A nanobody against a YlxR domain-containing protein

The starting design was a 123-residue nanobody (VHH), set mainly against the helices of a YlxR domain-containing protein from Nocardioidaceae. All structures and binding effects described here were predicted by computation, not measured.

Target sequence: MVVRTCVGCRQRAEATSLVRVVAEQGTQQWVAVPDPRRSLPGRGAHLHPEARCLDLAVRRKALGRALRVEGPLDLGRLTAWIAGQAGSTGSSTSQNSTNQHR

Starting nanobody: QVQLVESGGGLAQAGGSLRLSCAASGRTSSTYASAWFRQPPGKEREFVAAGDSSGDDPYYADSVKGRFTISRDNAKNTVYLQMNSLKPEDTAVYYCAAATESPTGGIKLLQYWGQGTQVTVSS

This is the structural model for those sequences.
């Protein structure tokens, strides 16, 4: 069992419940890229794939720090990926910490 | 802050195509990502597609992969959903939503939603 710390909420969790995020060089700036298969090279950070944890990680500047990125970090791809994970319907989940919006 | 308006819905035959548009206005420079959701009759709203302003690596629900394509025209602040090979199961109200920067510098995932556009696919 591999345990990692979510850079958003700072809770320890099984690595399988987190998404690994890496930085890739983009055209204008670095890009935070989701790495759900843990196959991409480079320094990684781990995050619950939830709106709350993304928001916390961004507000705390934790993604840039964990990925050792100076300057702007493009969050669009990671945000779109998390939207696909968190926004699915048909769930009867009560919006626990995993699915809590805002 | 951001207003989203969907258009392009309507009636299509199975196997046909439609292209939905989501025009954004207001403080659009704060938008990080856009998504399409749909609510079929009598069912909960479900995810369809999401992408960012670059258009790289969009994400799709399994039920629409290979048939639907999300795209954008940044000059017009408009996101599109090209729907090909339509099936009766695609009948739903389609909504666009946006993820934006919060006033405190974080991200509010899918904070803004449009009013929806009806898509009906007959067999």
């Amino acid at each position: 069992m591999v345990v990692r710390t979510c850079v958003g909420c700072r809770q320890r969790a099984e690595a399988t419940s987190l998404v690994r995020v890496v930085a890739e060089q983009g055209t204008q700036q670095w890009v935070a890229v989701p790495d759900p298969r843990r196959s991409l090279p480079g320094r990684g950070a781990h995050l619950h794939p939830e709106a709350r944890c993304l928001d916390l990680a961004v507000r705390r500047k934790a993604l840039g720090r964990a990925l050792r990125v100076e300057g702007p970090l493009d969050l669009g791809r990671l945000t779109a990926w998390i939207a696909g994970q968190a926004g699915s319907t048909g769930s009867s989940t009560s919006q626990n910490s995993t699915n809590q919006h805002r | 802050q951001v207003q989203l308006v969907e258009s392009g819905g309507g009636l299509a035959q199975a196997g046909g195509s439609l292209r939905l548009s989501c025009a954004a206005s207001g403080r659009t420079s704060s938008t990080y990502a856009s998504a399409w959701f749909r609510q079929p009759p009598g069912k909960e709203r479900e995810f369809v597609a999401a992408g960012d302003s670059s258009g790289d690596d969009p994400y799709y629900a399994d039920s629409v992969k290979g048939r639907f394509t999300i795209s954008r025209d940044n000059a017009k602040n408009t996101v599109y959903l090209q729907m090909n090979s339509l099936k009766p199961e695609d009948t739903a109200v389609y909504y666009c939503a946006a993820a934006t920067e919060s006033p405190t510098g974080g991200i509010k995932l899918l904070q803004y939603w449009g009013q929806g556009t009806q898509v009906t696919v007959s067999s």

Residues are numbered sequentially along each chain, without an antibody numbering scheme. The nanobody's CDR1 and CDR2 lay along one target helix: A33 touched target T79 and A80, A50 touched A80, D52 met G76, and Y59 covered A80 and W81, while D57 formed a salt bridge with target R77. Framework residues F47 and F37 rested on target G84 and G87. CDR3 reached a second helix, with I107 against target L54 and V58 as well as L75, L109 against A51 and A83, and L110 against A83.

Each variant was made from, and compared with, the best design so far, called the reference. Substitutions always refer to the nanobody.

1. I107→V in CDR3 was computed to be unfavorable, and the starting design remained the reference. The isoleucine had nestled against target L54, V58 and L75, with a backbone hydrogen bond to D55, whereas the variant could not be placed reliably. Valine is one carbon smaller and may have filled this nonpolar patch less well in this particular design.

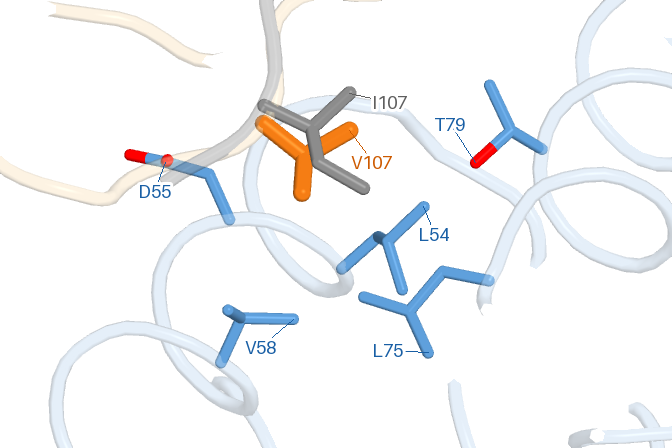
I107→V beside target L54, D55, V58 and L75, with the old side chain gray, the new one orange and target residues blue, as in all close-ups. Dashes in these pictures mark polar contacts in a single prediction; the description keeps to bonds found in a majority of the models.

2. D52→E in CDR2 was predicted to be strongly deleterious and was discarded. The aspartate had rested on target G76, close to the like charge of D74, and with glutamate no dependable binding mode emerged. The longer side chain may have fitted poorly against the helix while keeping the repulsive charge.

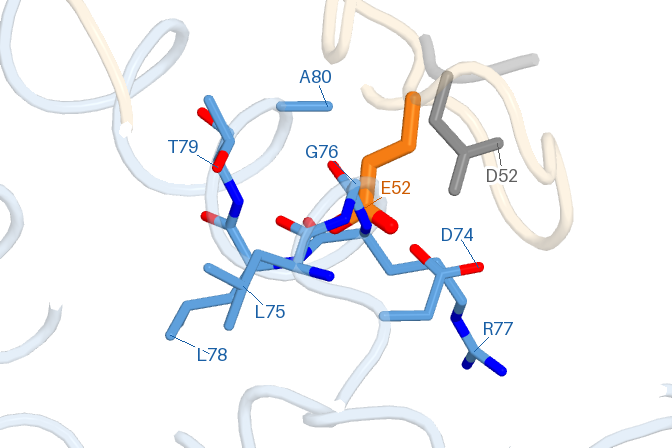
D52→E, overlaid on the reference pose, near target D74, G76 and R77.

3. P58→T in CDR2 was computed to be highly favorable and gave a new reference. Neither residue touched the target consistently. Elsewhere, nanobody F47 gained contact with target A83, L110 lost it, and D52 no longer sat close to target D74. Removing proline's backbone constraint may have let CDR2 settle differently and eased that repulsion.

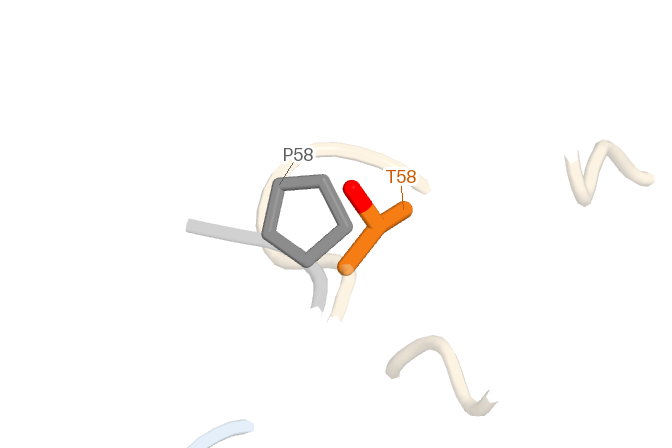
P58→T, with no target residue near enough to be drawn.

4. Y32→W, Y59→S and G106→E together were predicted to be severely deleterious, and none was kept. Y32 had lain on target L75 and T79, Y59 on A80 and W81, and G106 had only grazed D55, V58 and R59. The variant's placement was uncertain. Serine cannot cover the surface that a ring does, but added bulk at 32 or charge at 106 could also have been responsible.

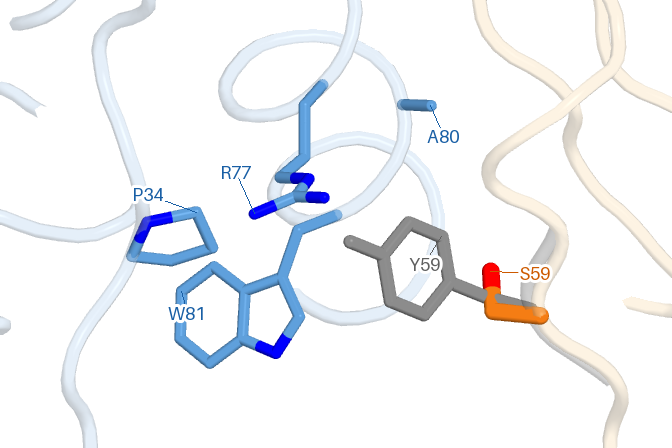
Y59→S, overlaid on the reference pose, near target R77, A80 and W81.

5. The combination of Y32→L, S53→A and I107→V was computed to be favorable, and all three passed into the reference. L32 kept the tyrosine's contacts with target L75 and T79, and position 53 had no lasting contact before or after. V107 retained target L54, V58 and the backbone hydrogen bond to D55, but gave up L75. As the pose shifted, nanobody L110 regained target A83 and L109 lost I82. No single substitution can be credited, but the valine that had been unfavorable alone in variant 1 was evidently acceptable in these new surroundings.

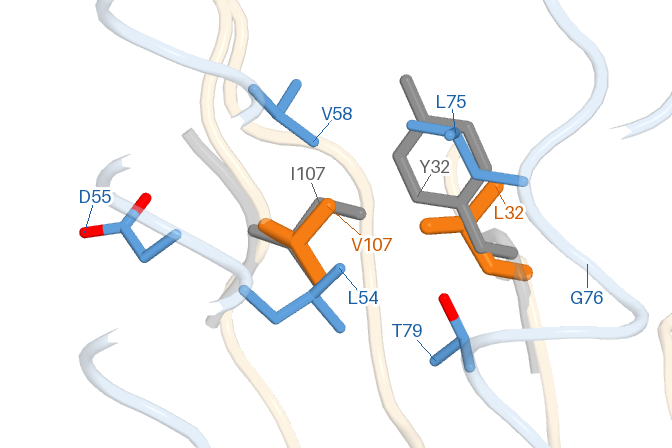
I107→V and Y32→L beside target L54, D55, V58, L75 and T79.

6. A50→T, Y59→N and G105→S made a variant computed to be highly unfavorable, so the reference stood. Nanobody A50 and Y59 had both pressed on target A80, with Y59 also on W81, while G105 had merely brushed V58 and R59. No convincing complex was obtained. Two polar replacements around the methyl group of A80 plausibly spoiled a close nonpolar fit.

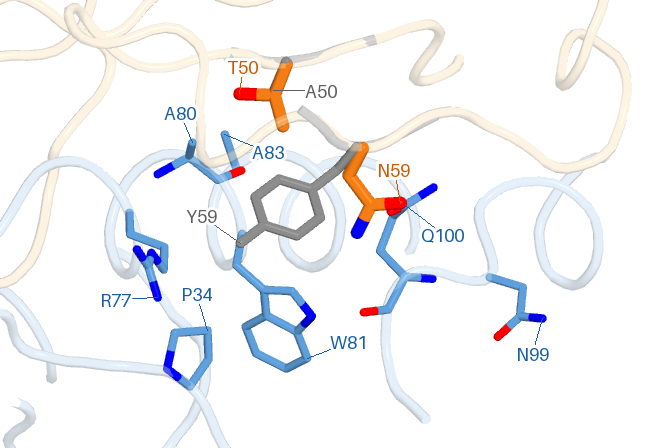
Y59→N and A50→T, overlaid on the reference pose, near target R77, A80, W81 and A83.

7. T104→G in CDR3 was predicted to be neutral and was not adopted. The threonine had made only glancing contact with target R59, and the glycine made no consistent contact. This side chain apparently contributed little.

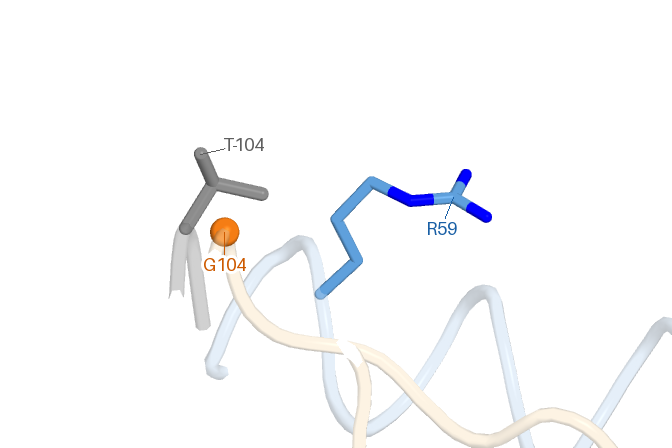
T104→G near target R59.

8. Pairing L32→Y with Y59→H was predicted to be strongly deleterious, and both were dropped. L32 had touched target L75 and T79, and Y59 had covered A80 and W81, but the variant found no reliable position. Tyrosine at 32 had made the same contacts in earlier designs, so suspicion fell on the smaller, more polar histidine, although the pair was not separated.

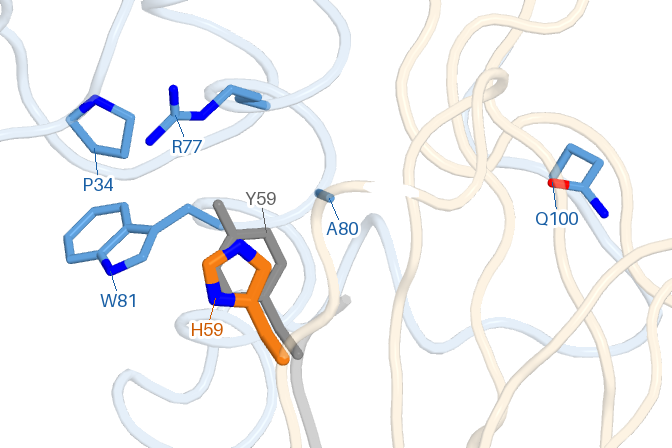
Y59→H near target P34, R77, A80 and W81.

9. For G51→A in CDR2, the predicted effect was neutral, and the glycine stayed. The pose moved, yet either residue only skimmed target A80. The added methyl group seemed to be accommodated without supplying useful contact.

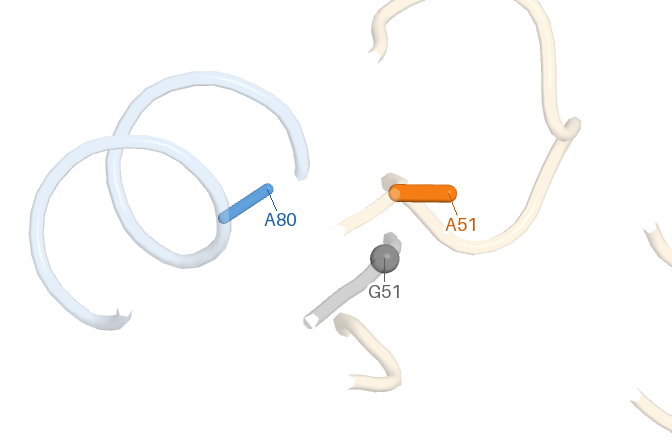
G51→A near target A80.

10. L32→Q, A50→L and D57→E were jointly computed to be very unfavorable and were set aside. The reference had L32 on target L75 and T79, A50 on A80, and D57 in a salt bridge with R77, while the variant had no trustworthy pose. Leucine may have been too large for the space against A80, and glutamine too polar beside L75. Glutamate preserved the charge at 57 but changed its reach.

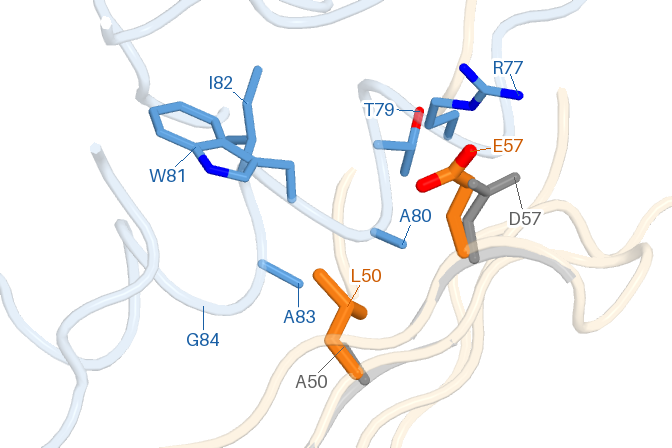
D57→E and A50→L, overlaid on the reference pose, near target R77, T79 and A80.

11. G51→V with D57→S was predicted to be beneficial, and the pair was carried forward. V51, like the glycine, hardly touched target A80. S57 stayed against target R77 but lost the aspartate's salt bridge, which was therefore dispensable here. Exposed ion pairs often yield little because both partners must shed water. Still, the contacts did not explain the gain or show which substitution produced it.

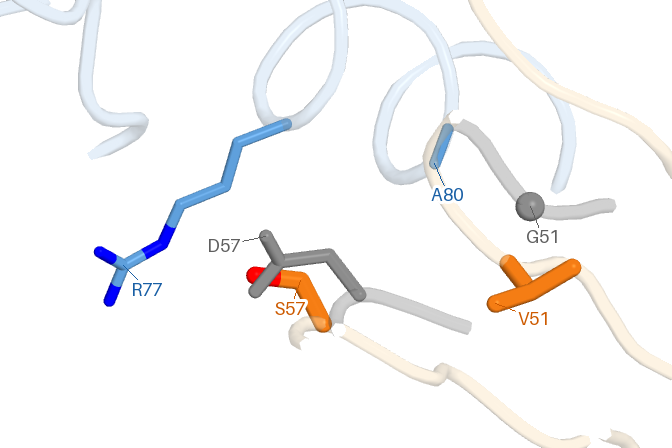
D57→S and G51→V beside target R77 and A80.

12. Y59→R, G105→R and G106→P in combination were computed to be highly unfavorable, leaving the reference unchanged. The tyrosine had lain on target A80 and W81, and both glycines had lightly touched target R59, with G106 also near D55 and V58. The variant could not be docked with confidence. The new arginines may have been repelled by target R77 and R59, and proline may have distorted CDR3.

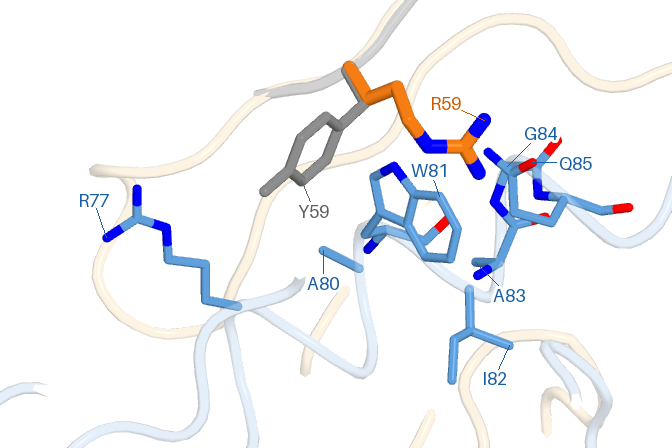
Y59→R, overlaid on the reference pose, near target R77, A80, W81 and G84.

13. Y59→K plus G105→D was predicted to be severely deleterious and was not retained. Y59 had covered target A80 and W81, G105 had just reached target R59, and the variant's binding mode was unresolved. Aspartate could in principle have paired with that arginine, but any such benefit was probably outweighed by the loss of the aromatic ring or of glycine's flexibility.

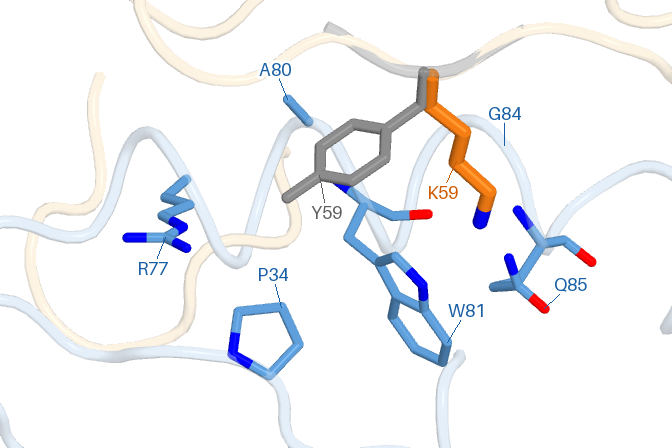
Y59→K, overlaid on the reference pose, near target R77, A80 and W81.

14. A50→L, D52→G and L109→H were together computed to be strongly unfavorable, and the reference was kept. These positions had contacted target A80, target G76, and target A51 and A83, respectively. No secure pose remained. Crowding at 50, a lost side chain at 52 and a polar ring against two alanines were all plausible causes.

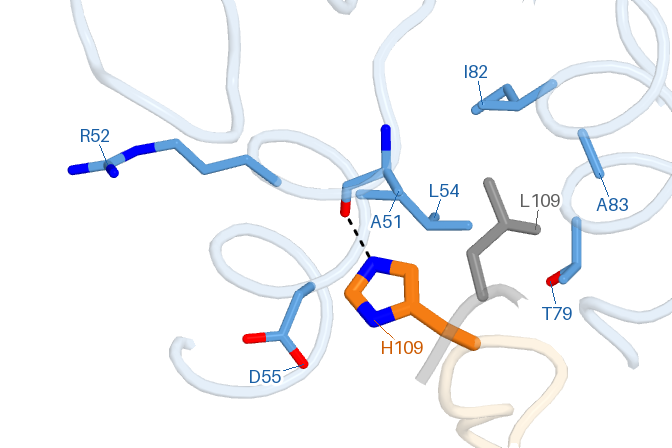
L109→H near target A51, L54, I82 and A83.

15. S57→G was predicted to be neutral, so serine was retained. Close contact with target R77 dwindled to a light touch, but the pose shifted and nanobody D52 came to rest on R77, while L110 left target A83. The neighboring aspartate may have compensated for the missing side chain.

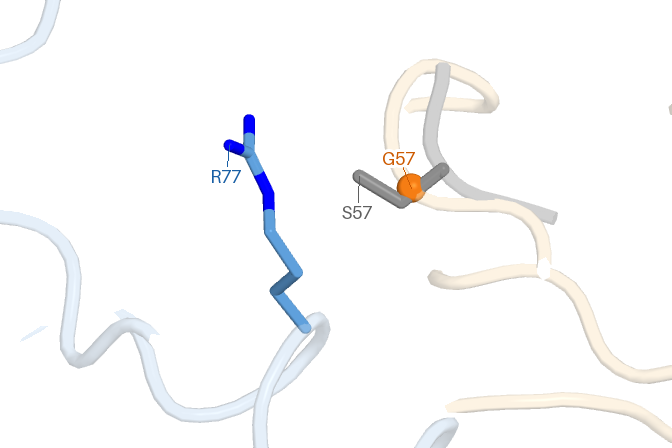
S57→G beside target R77.

16. A99→S in CDR3 was computed to be favorable and became part of the reference. Both residues made only marginal contact with target T79, so the contacts offered no explanation. The added hydroxyl might have helped to steady the base of the loop.

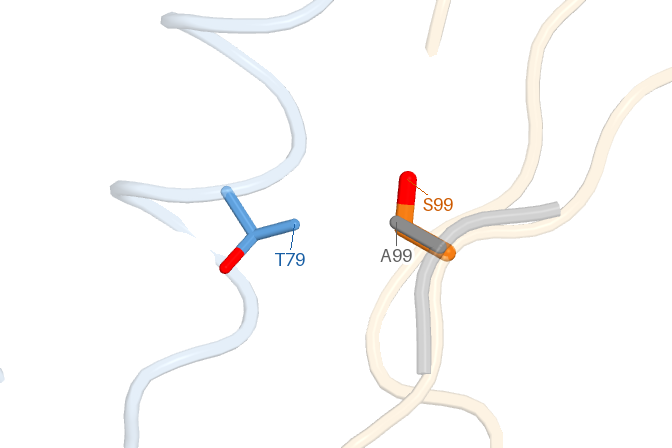
A99→S near target T79.

17. Y59→R with L110→I was predicted to be strongly deleterious, and neither was adopted. Y59 had been resting on target R77, A80 and W81, and L110 on A83, whereas the variant had no well-defined placement. Arginine would have put a positive charge beside target R77, and isoleucine, which branches nearer the backbone, may have met A83 less well.

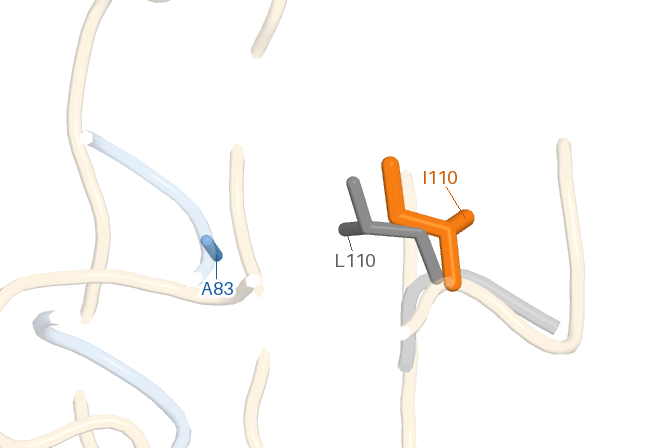
L110→I, overlaid on the reference pose, near target A83.

The best design overall was variant 16, which carried Y32→L, G51→V, S53→A, D57→S, P58→T, A99→S and I107→V. It was predicted to bind far better than the starting design, with a confidently modelled interface.

Final nanobody: QVQLVESGGGLAQAGGSLRLSCAASGRTSSTLASAWFRQPPGKEREFVAAVDASGDSTYYADSVKGRFTISRDNAKNTVYLQMNSLKPEDTAVYYCAASTESPTGGVKLLQYWGQGTQVTVSS

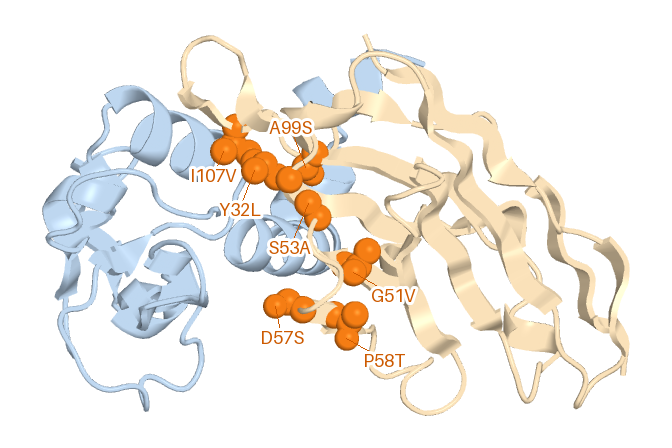
The whole final complex, with the target pale blue, the nanobody pale orange and the side chains that differ from the start as orange spheres.

The predictions favored a close, largely nonpolar fit to the target helix running from L75 to G84. In the final nanobody, small alanines at 33 and 50 met target A80, leucine at 32 covered L75 and T79, and F47 lay on A83 and G84. Tyrosine at 59 spanned target R77, A80 and W81. Every variant that replaced it was computed to be highly unfavorable, although each also carried other substitutions. In CDR3, the favored residues were aliphatic: V107 on target L54 and V58, L109 on A51, I82 and A83, and L110 on A83.

Polar contacts completed the modelled interface. Target D55 formed a backbone hydrogen bond with nanobody V107 and a salt bridge with K108, and target R77 was hydrogen-bonded to S57 without needing an acid at that position. Away from direct contact, threonine was strongly preferred over proline at 58, and serine over alanine at 99. The predictions argued against lengthening D52 and, less certainly because those substitutions came in groups, against enlarging A50, replacing G105 or G106, or putting polar side chains at 32, 59 or 109.